Q: The most distinctive residue of this site is a proline in a target loop rich in proline and leucine. The target is a bacterial polymerase beta nucleotidyltransferase domain-containing protein, and the sequence shown may be only one of its domains. The binder is a 94-residue miniprotein.
Target sequence: MKSGLSKKTLEKINTVFQQHPEIKTVRLFGSRAIGNYRKNSDIDLALTGKLNDQLLNRIYHELDELPLPYLFDVKIYSQISHAGLKKHIKFFGKEIYSKKQSKERRRLAKSLNPIKKRN
Starting binder sequence: NLNLSNIEGADYVEAENENGDYLGFAVKDGTYSFSLYAAKSGDYVYVESDSHEIFLLMKRSLRAFKEGNLEKAFEYAEKAAASSPRAYVLRKSQ

In silico complex, binder last:
Amino acid sequence: MKSGLSKKTLEKINTVFQQHPEIKTVRLFGSRAIGNYRKNSDIDLALTGKLNDQLLNRIYHELDELPLPYLFDVKIYSQISHAGLKKHIKFFGKEIYSKKQSKERRRLAKSLNPIKKRN
Amino acid sequence: NLNLSNIEGADYVEAENENGDYLGFAVKDGTYSFSLYAAKSGDYVYVESDSHEIFLLMKRSLRAFKEGNLEKAFEYAEKAAASSPRAYVLRKSQ
Repeated sequence: MKSGLSKKTLEKINTVFQQHPEIKTVRLFGSRAIGNYRKNSDIDLALTGKLNDQLLNRIYHELDELPLPYLFDVKIYSQISHAGLKKHIKFFGKEIYSKKQSKERRRLAKSLNPIKKRN
Repeated sequence: NLNLSNIEGADYVEAENENGDYLGFAVKDGTYSFSLYAAKSGDYVYVESDSHEIFLLMKRSLRAFKEGNLEKAFEYAEKAAASSPRAYVLRKSQ
């Protein structure tokens, strides 16, 4: 994925999502998802899950406080009324976080360490 | 001006508008560096810091710059500079 964001930077961003069980998936969209971003391009994120505006605002502020120079734009995917934008996210968005994959990686890590069964 | 030879491995943003005004903002190893230049006046602010409070002022300056509000961008940048021992401010219009 040619987003202009390193793996290390994406890991920092994902630490915010890991703290909110209401988030099911996060998709990067806009110029960074297409690969035509500029040096000042925002990080555009569409979230799915059991989300409301208050939680979204909290997530936004937590992202904004990460020690990163980027500006973030966060949206709840199901609340997007603009059809062109919704299609863009669906067809060109790149998944950067999944609650399901995060749980699967944790389950796999536990299965690879069977001798630590004691508390 | 950001020193590009010093931003290897950094996260960074560079913005320039149609008037030639420039903003640079980098984060590397817990250190924040920030530049804001007004082409018409020649006004310039540079700030370097490891303070989270100053980092937030840099972010507000970037947001104001991208919204087209150069005056507010300088207001935040100068506030950051006033709080940092590693800052330089040049106001030619003053």
Which proline is it, and what meets it?

A: It is the target's Pro69. In the starting model five binder residues pack against it: Asp11, Val13, Phe25 and Val27 from two strands, and Lys59 from a helix. Everything here is computed, not measured: a model predicts each variant's structure, and its confidence in the interface stands in for binding. Each trial is compared with the working design, the best so far, which changes only when a variant is predicted to do better.

Q: Trial 1 takes valine 13 to tyrosine and glutamate 14 to leucine on the first strand, and arginine 63 to asparagine on the first helix. Is this variant worth pursuing for binding?

A: No, it is predicted to bind far worse, so the working design stays. There, Val13 packs on the target's Asn40, Pro69 and Tyr70. Glu14 pairs backbone to backbone with Lys39 and Asn40, and its side chain forms a salt bridge with Lys39. Arg63 hydrogen-bonds to Tyr60, bridges to Asp64 and packs on Leu71. The variant settles into no dependable placement, so its new contacts can't be read. Leucine and asparagine both remove a charge that faced an opposite one, a plausible cause, but the three substitutions can't be separated.

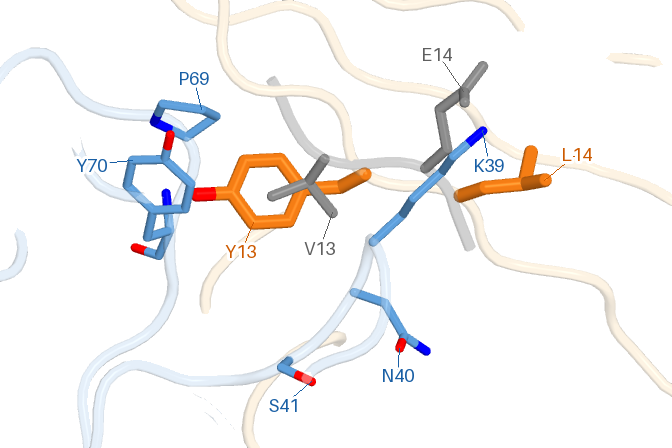
Valine 13 to tyrosine and glutamate 14 to leucine, laid onto the earlier pose near the target's Lys39, Asn40, Pro69 and Tyr70, with old side chains gray, new ones orange and target residues blue. In every panel, a dashed line is a polar contact in that particular model; the description keeps to bonds found in a majority of the models.

Q: Trial 2 pairs aspartate 11 to serine with valine 27 to leucine, on neighbouring strands. Is that a favourable change for binding the target?

A: Unfavourable, and by a wide margin in the prediction; neither is kept. Asp11 hydrogen-bonds to the target's Thr9 and Tyr70 and packs on both, as well as on Leu68 and Pro69. Val27 packs on Pro67, Leu68 and Pro69. With both changed, the model finds no reliable docking. Serine is smaller and uncharged, so it may hold this corner less well, though leucine's share is unknown.

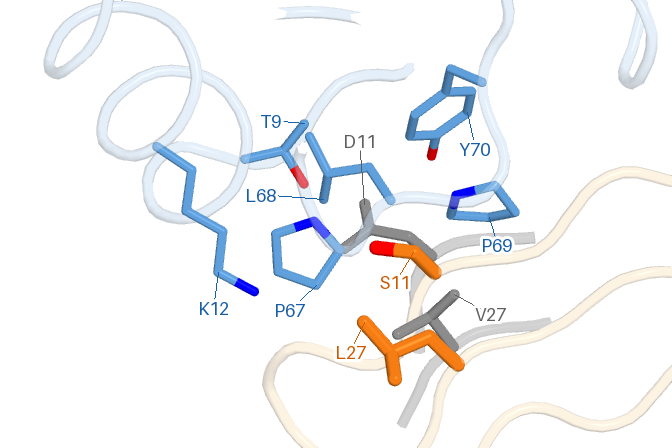
Aspartate 11 to serine and valine 27 to leucine, with the target's Thr9, Lys12, Pro67, Leu68, Pro69 and Tyr70.

Q: Trial 3 is phenylalanine 55 to valine, on the first helix. What is the predicted consequence for target engagement?

A: Much weaker engagement, most likely, and the phenylalanine stays. Phe55 packs on the target's Leu66, Pro67 and Leu68. With valine the predicted complex loses its definition altogether. This substitution came alone, so the loss is its own. The likely reason is size: valine is smaller and lacks the aromatic ring that covers this greasy stretch.

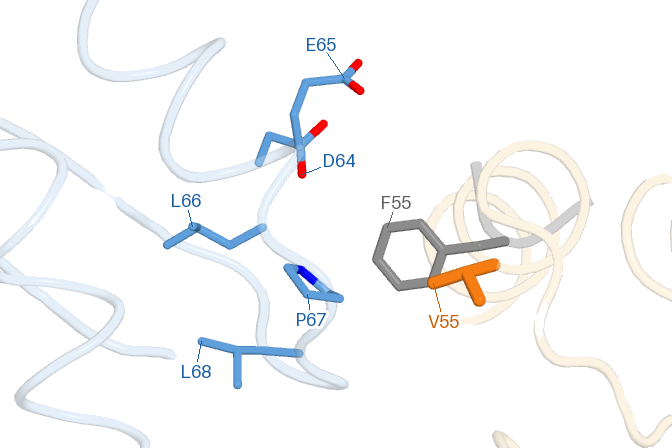
Phenylalanine 55 to valine, with the target's Asp64, Glu65, Leu66, Pro67 and Leu68.

Q: Trial 4 is aspartate 11 to glutamate. Is it true that this variant binds the target more poorly than the working design?

A: Yes, it is predicted to bind worse, and the aspartate stays. Glu11 keeps the hydrogen bonds to the target's Thr9 and Tyr70 and adds one to Ser6, but it no longer packs on Thr9 or Leu68. Nearby, Val13 loses Asn40, and Glu14 loses its side-chain contacts with Lys39, salt bridge included. The charge is the same, so the extra length is the probable culprit.

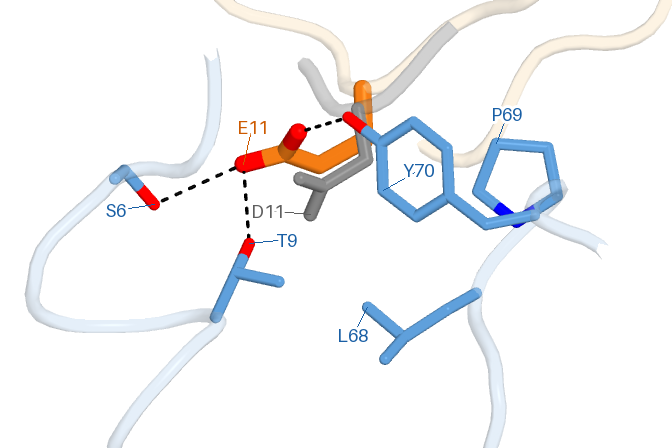
Aspartate 11 to glutamate, with the target's Ser6, Thr9, Leu68, Pro69 and Tyr70.

Q: Trial 5 is arginine 63 to lysine. Does it improve binding, or is it a liability?

A: Neither; predicted binding is about the same, so the arginine is retained. Lys63 gives up the hydrogen bond to the target's Tyr60 but still bridges to Asp64 and packs on Leu71. The preserved positive charge probably accounts for the tolerance.

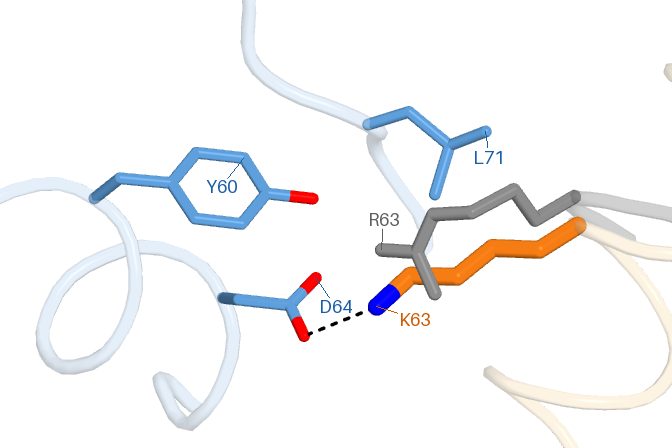
Arginine 63 to lysine, with the target's Tyr60, Asp64 and Leu71.

Q: Trial 6 combines glutamate 14 to methionine with lysine 59 to glutamine. Is that positive, negative or null for affinity?

A: Strongly negative, by prediction, and neither is carried forward. Glu14 contributes its backbone pairing and the salt bridge with the target's Lys39. Lys59, on the helix, hydrogen-bonds to the backbone of Asp64, Leu68 and Tyr70, bridges to Asp64, and packs on Pro69 and Leu71. The variant has no trustworthy pose. Each substitution deletes a charge that had an opposite partner, which may explain the loss, but the blame can't be divided.

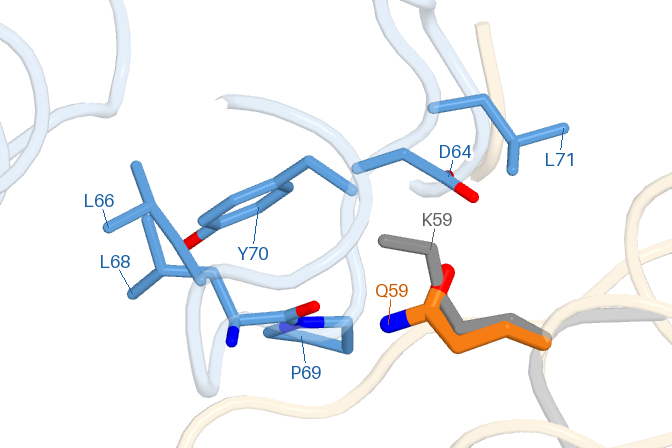
Lysine 59 to glutamine, laid onto the earlier pose near the target's Asp64, Leu66, Leu68, Pro69, Tyr70 and Leu71.

Q: Trial 7 takes aspartate 11 to arginine and glutamate 14 to lysine, turning two negative side chains positive. Is the pair worth pursuing for binding?

A: No, predicted binding is far worse, and both acids remain. The contacts at stake are Asp11's with the target's Thr9, Leu68, Pro69 and Tyr70, and Glu14's with Lys39 and Asn40. None can be traced in the variant, whose placement is uncertain. A lysine at 14 would face the target's Lys39, like charge against like, a likely source of trouble. The arginine's part is not isolated.

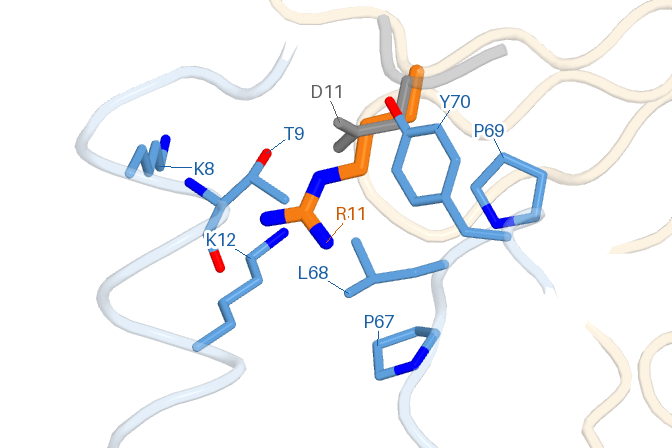
Aspartate 11 to arginine, laid onto the earlier pose near the target's Lys8, Thr9, Lys12, Pro67, Leu68, Pro69 and Tyr70.

Q: Trial 8 is leucine 62 to tyrosine, on the first helix. Is it favourable for binding the target?

A: Favourable, according to the prediction, and tyrosine 62 joins the working design. Old and new side chains both pack on the target's Leu71, while Val13 loses its packing on Asn40. Tyrosine's larger surface may suit Leu71 better, but the list of contacts alone doesn't show why the variant gains.

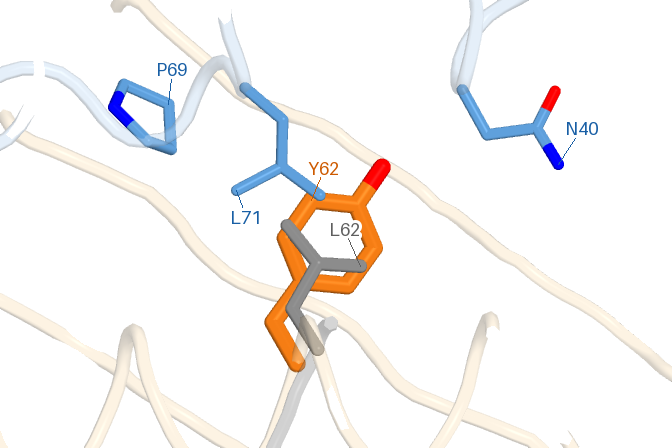
Leucine 62 to tyrosine, with the target's Asn40, Pro69 and Leu71.

Q: Trial 9 adds lysine 72 to glutamate, on the second helix, and tyrosine 88 to glutamate, on the last strand. What is the predicted consequence for engagement?

A: Probably stronger engagement, and both glutamates are carried forward. Neither position has a steady target contact before or after. The one recorded gain is elsewhere: the side chain of the binder's His52 now hydrogen-bonds to the backbone of the target's Glu65. The contacts don't explain how remote substitutions bring this about, or which one matters.

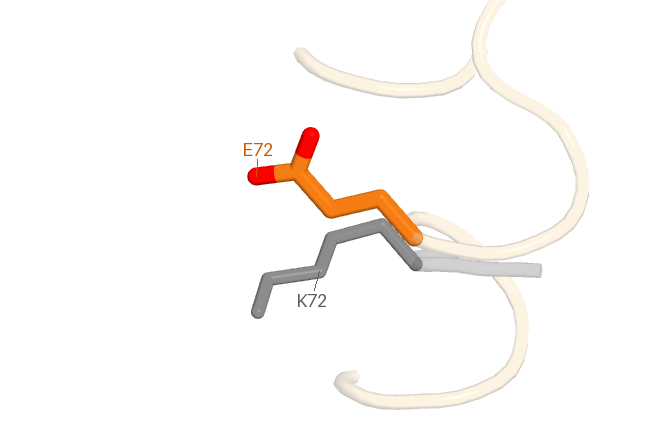
Lysine 72 to glutamate, with no target residue close enough to be drawn.

Q: Trial 10 makes three substitutions on the strands: tyrosine 12 to glutamine, valine 27 to glutamate and tyrosine 37 to lysine. Is it true that this variant binds more poorly than the working design?

A: No, it is predicted to bind better, and all three are kept. Residue 12 only grazes the target's Lys39, Pro69 and Tyr70 either way, and residue 37 has no steady contact. At 27, valine's packing on Pro67, Leu68 and Pro69 gives way to a salt bridge between Glu27 and Lys12. Glu14 also gains a backbone hydrogen bond with Asn40. The new charge pair is a reasonable explanation, but the three arrived together and none can claim the credit.

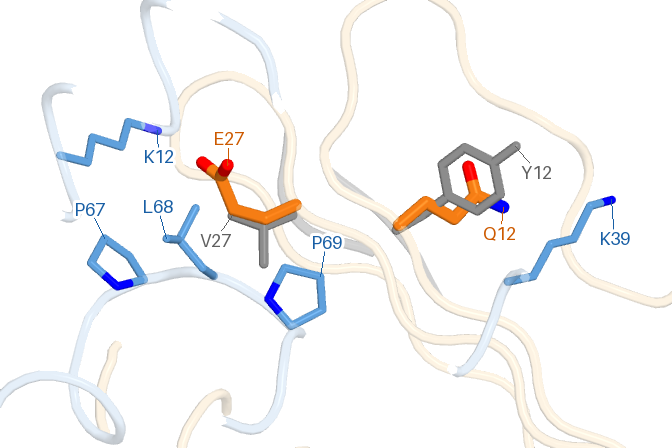
Valine 27 to glutamate and tyrosine 12 to glutamine, with the target's Lys12, Lys39, Pro67, Leu68 and Pro69.

Q: Trial 11 is lysine 59 to isoleucine. Does it improve binding, or is it a liability?

A: A serious liability, by prediction; the lysine stays. Its salt bridge with the target's Asp64, its hydrogen bonds to the backbone of Asp64, Leu68 and Tyr70, and its packing on Pro69 and Leu71 all give way to an ill-defined pose. Here the substitution stands alone. Isoleucine is greasy but can neither hydrogen-bond through its side chain nor answer Asp64's charge, which probably explains the loss.

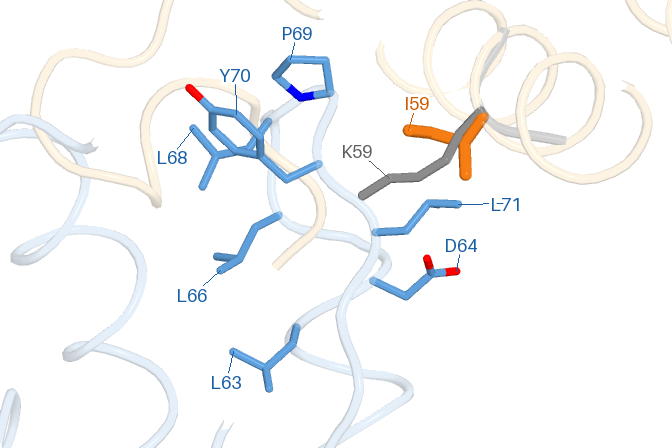
Lysine 59 to isoleucine, laid onto the earlier pose near the target's Leu63, Asp64, Leu66, Leu68, Pro69, Tyr70 and Leu71.

Q: Trial 12 joins asparagine 6 to serine, in a loop, with glutamate 14 to aspartate. Positive, negative or null for affinity?

A: Negative, most likely, and heavily so; neither is adopted. Asn6 has only a marginal contact with the target's Lys39, and Ser6 has none that lasts. Asp14 loses the backbone pairing and the salt bridge, leaving a faint touch on Lys39 and Asn40. Val13 gains packing on Lys39 and Ala15 on Asn40, without rescuing the prediction. Aspartate keeps the charge but is shorter, so reach may matter at 14, with serine's effect unresolved.

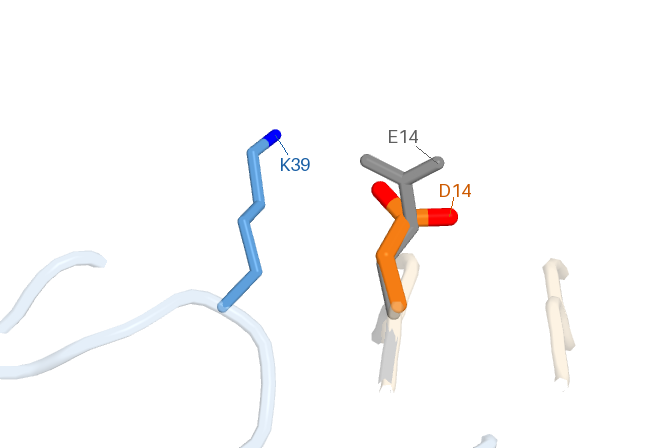
Glutamate 14 to aspartate, with the target's Lys39.

Q: Trial 13 takes aspartate 29 to glutamate, in a loop, and tyrosine 62 to phenylalanine. Is this variant worth pursuing for binding?

A: No, it is predicted to bind much worse, and the working design is unchanged. Asp29 forms a salt bridge with the target's Lys8, which Glu29 loses despite having the same charge. Phe62 still packs on Leu71, as Tyr62 does. Val13 gains packing on Lys39, while Glu14 loses its backbone hydrogen bond there. The lost salt bridge may contribute, but the two substitutions aren't separated.

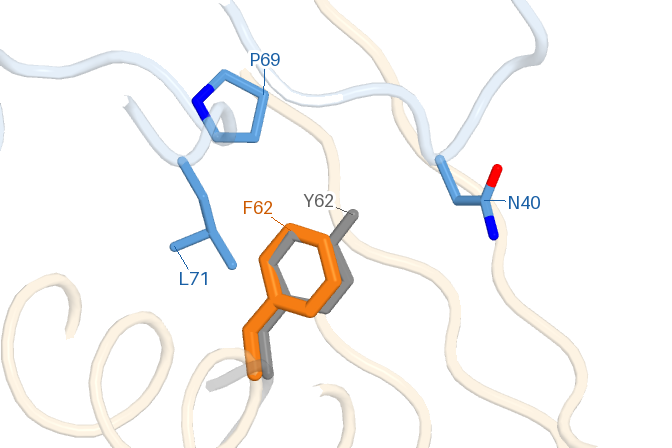
Tyrosine 62 to phenylalanine, with the target's Asn40, Pro69 and Leu71.

Q: Trial 14 combines phenylalanine 25 to leucine, on the second strand, with lysine 59 to asparagine. Is it favourable for binding?

A: Unfavourable, with a large predicted loss, so both original residues stay. Phe25 packs on the target's Pro69, and Lys59 holds Asp64 and the loop beyond it. The variant yields no pose firm enough to interpret. Asparagine is shorter than lysine and uncharged, a likely problem; whether leucine also hurts is unclear.

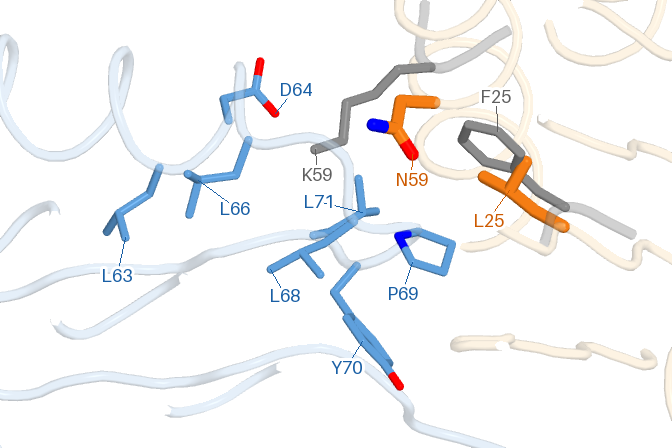
Lysine 59 to asparagine and phenylalanine 25 to leucine, with the target's Leu63, Asp64, Leu66, Leu68, Pro69, Tyr70 and Leu71.

Q: Trial 15 makes three substitutions: aspartate 11 to alanine, lysine 59 to tyrosine and arginine 63 to alanine. What is the predicted consequence for engagement?

A: Much weaker engagement, probably, and none is kept. Asp11 supplies hydrogen bonds to the target's Thr9 and Tyr70, while Lys59 and Arg63 both bridge to Asp64. The variant's binding mode is unresolved. All three replacements remove charge, leaving Asp64 without either partner, which fits the loss but can't apportion it.

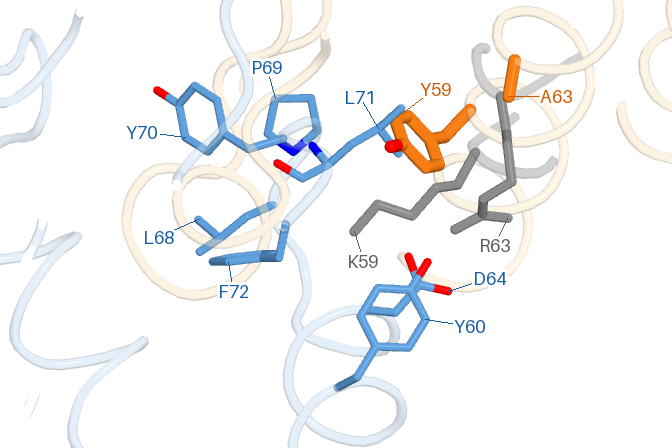
Lysine 59 to tyrosine and arginine 63 to alanine, laid onto the earlier pose near the target's Tyr60, Asp64, Leu68, Pro69, Tyr70, Leu71 and Phe72.

Q: Trial 16 is aspartate 11 to glutamine. Is it true that it binds more poorly than the working design?

A: Yes, predicted binding is worse, and aspartate 11 is retained. Gln11 keeps the hydrogen bond to the target's Thr9 but loses the one to Tyr70, along with packing on Thr9 and Leu68. Ala15 gains packing on Asn40, while Glu14 loses its backbone hydrogen bond there. Glutamine is longer and uncharged, and either difference could be responsible.

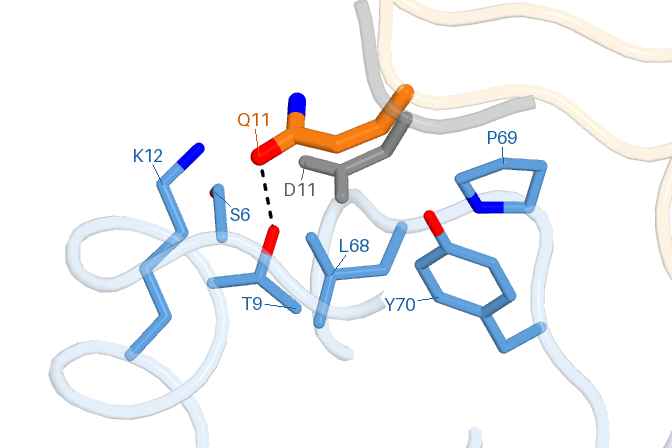
Aspartate 11 to glutamine, with the target's Ser6, Thr9, Lys12, Leu68, Pro69 and Tyr70.

Q: Which design stands at the end?

A: The one from trial 10, carrying tyrosine 62, glutamates 72, 88 and 27, glutamine 12 and lysine 37. It is predicted to bind far better than the start.
Final binder sequence: NLNLSNIEGADQVEAENENGDYLGFAEKDGTYSFSLKAAKSGDYVYVESDSHEIFLLMKRSYRAFKEGNLEEAFEYAEKAAASSPRAEVLRKSQ

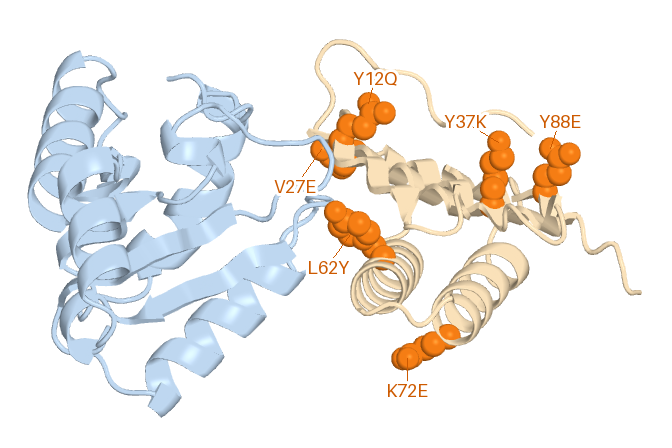
The whole final complex, target pale blue and binder pale orange, with the side chains that differ from the start as orange spheres.

Q: What, then, does this target want from a binder?

A: The predictions favor a charged frame around a greasy centre. Lysine at 59 is the clearest need: it serves the target's Asp64 and nearby backbone, and isoleucine alone is enough to undo the prediction. Glutamine, asparagine and tyrosine also fail there, though in combinations. Aspartate at 11 suits Thr9 and Tyr70; glutamate and glutamine each do worse alone, so avoid lengthening it. Phenylalanine at 55 should stay large and aromatic to cover Leu66, Pro67 and Leu68.

Glutamate at 14 faces Lys39. Leucine, methionine, lysine and aspartate all appear in failing variants, but never alone, so the case for keeping it is strong rather than proven. Position 63 wants a positive charge for Asp64, from arginine or lysine; its neutral replacements failed only in company. Tyrosine at 62 is favored over leucine against Leu71, while phenylalanine there remains unjudged. Glutamate at 27, facing Lys12, is promising but came with two other substitutions. Aspartate at 29, opposite Lys8, and phenylalanine at 25, on Pro69, are sensible to keep, though neither was tested alone. Finally, residues 72 and 88 show that positions without steady contact can still shift the prediction, for reasons the contacts leave open.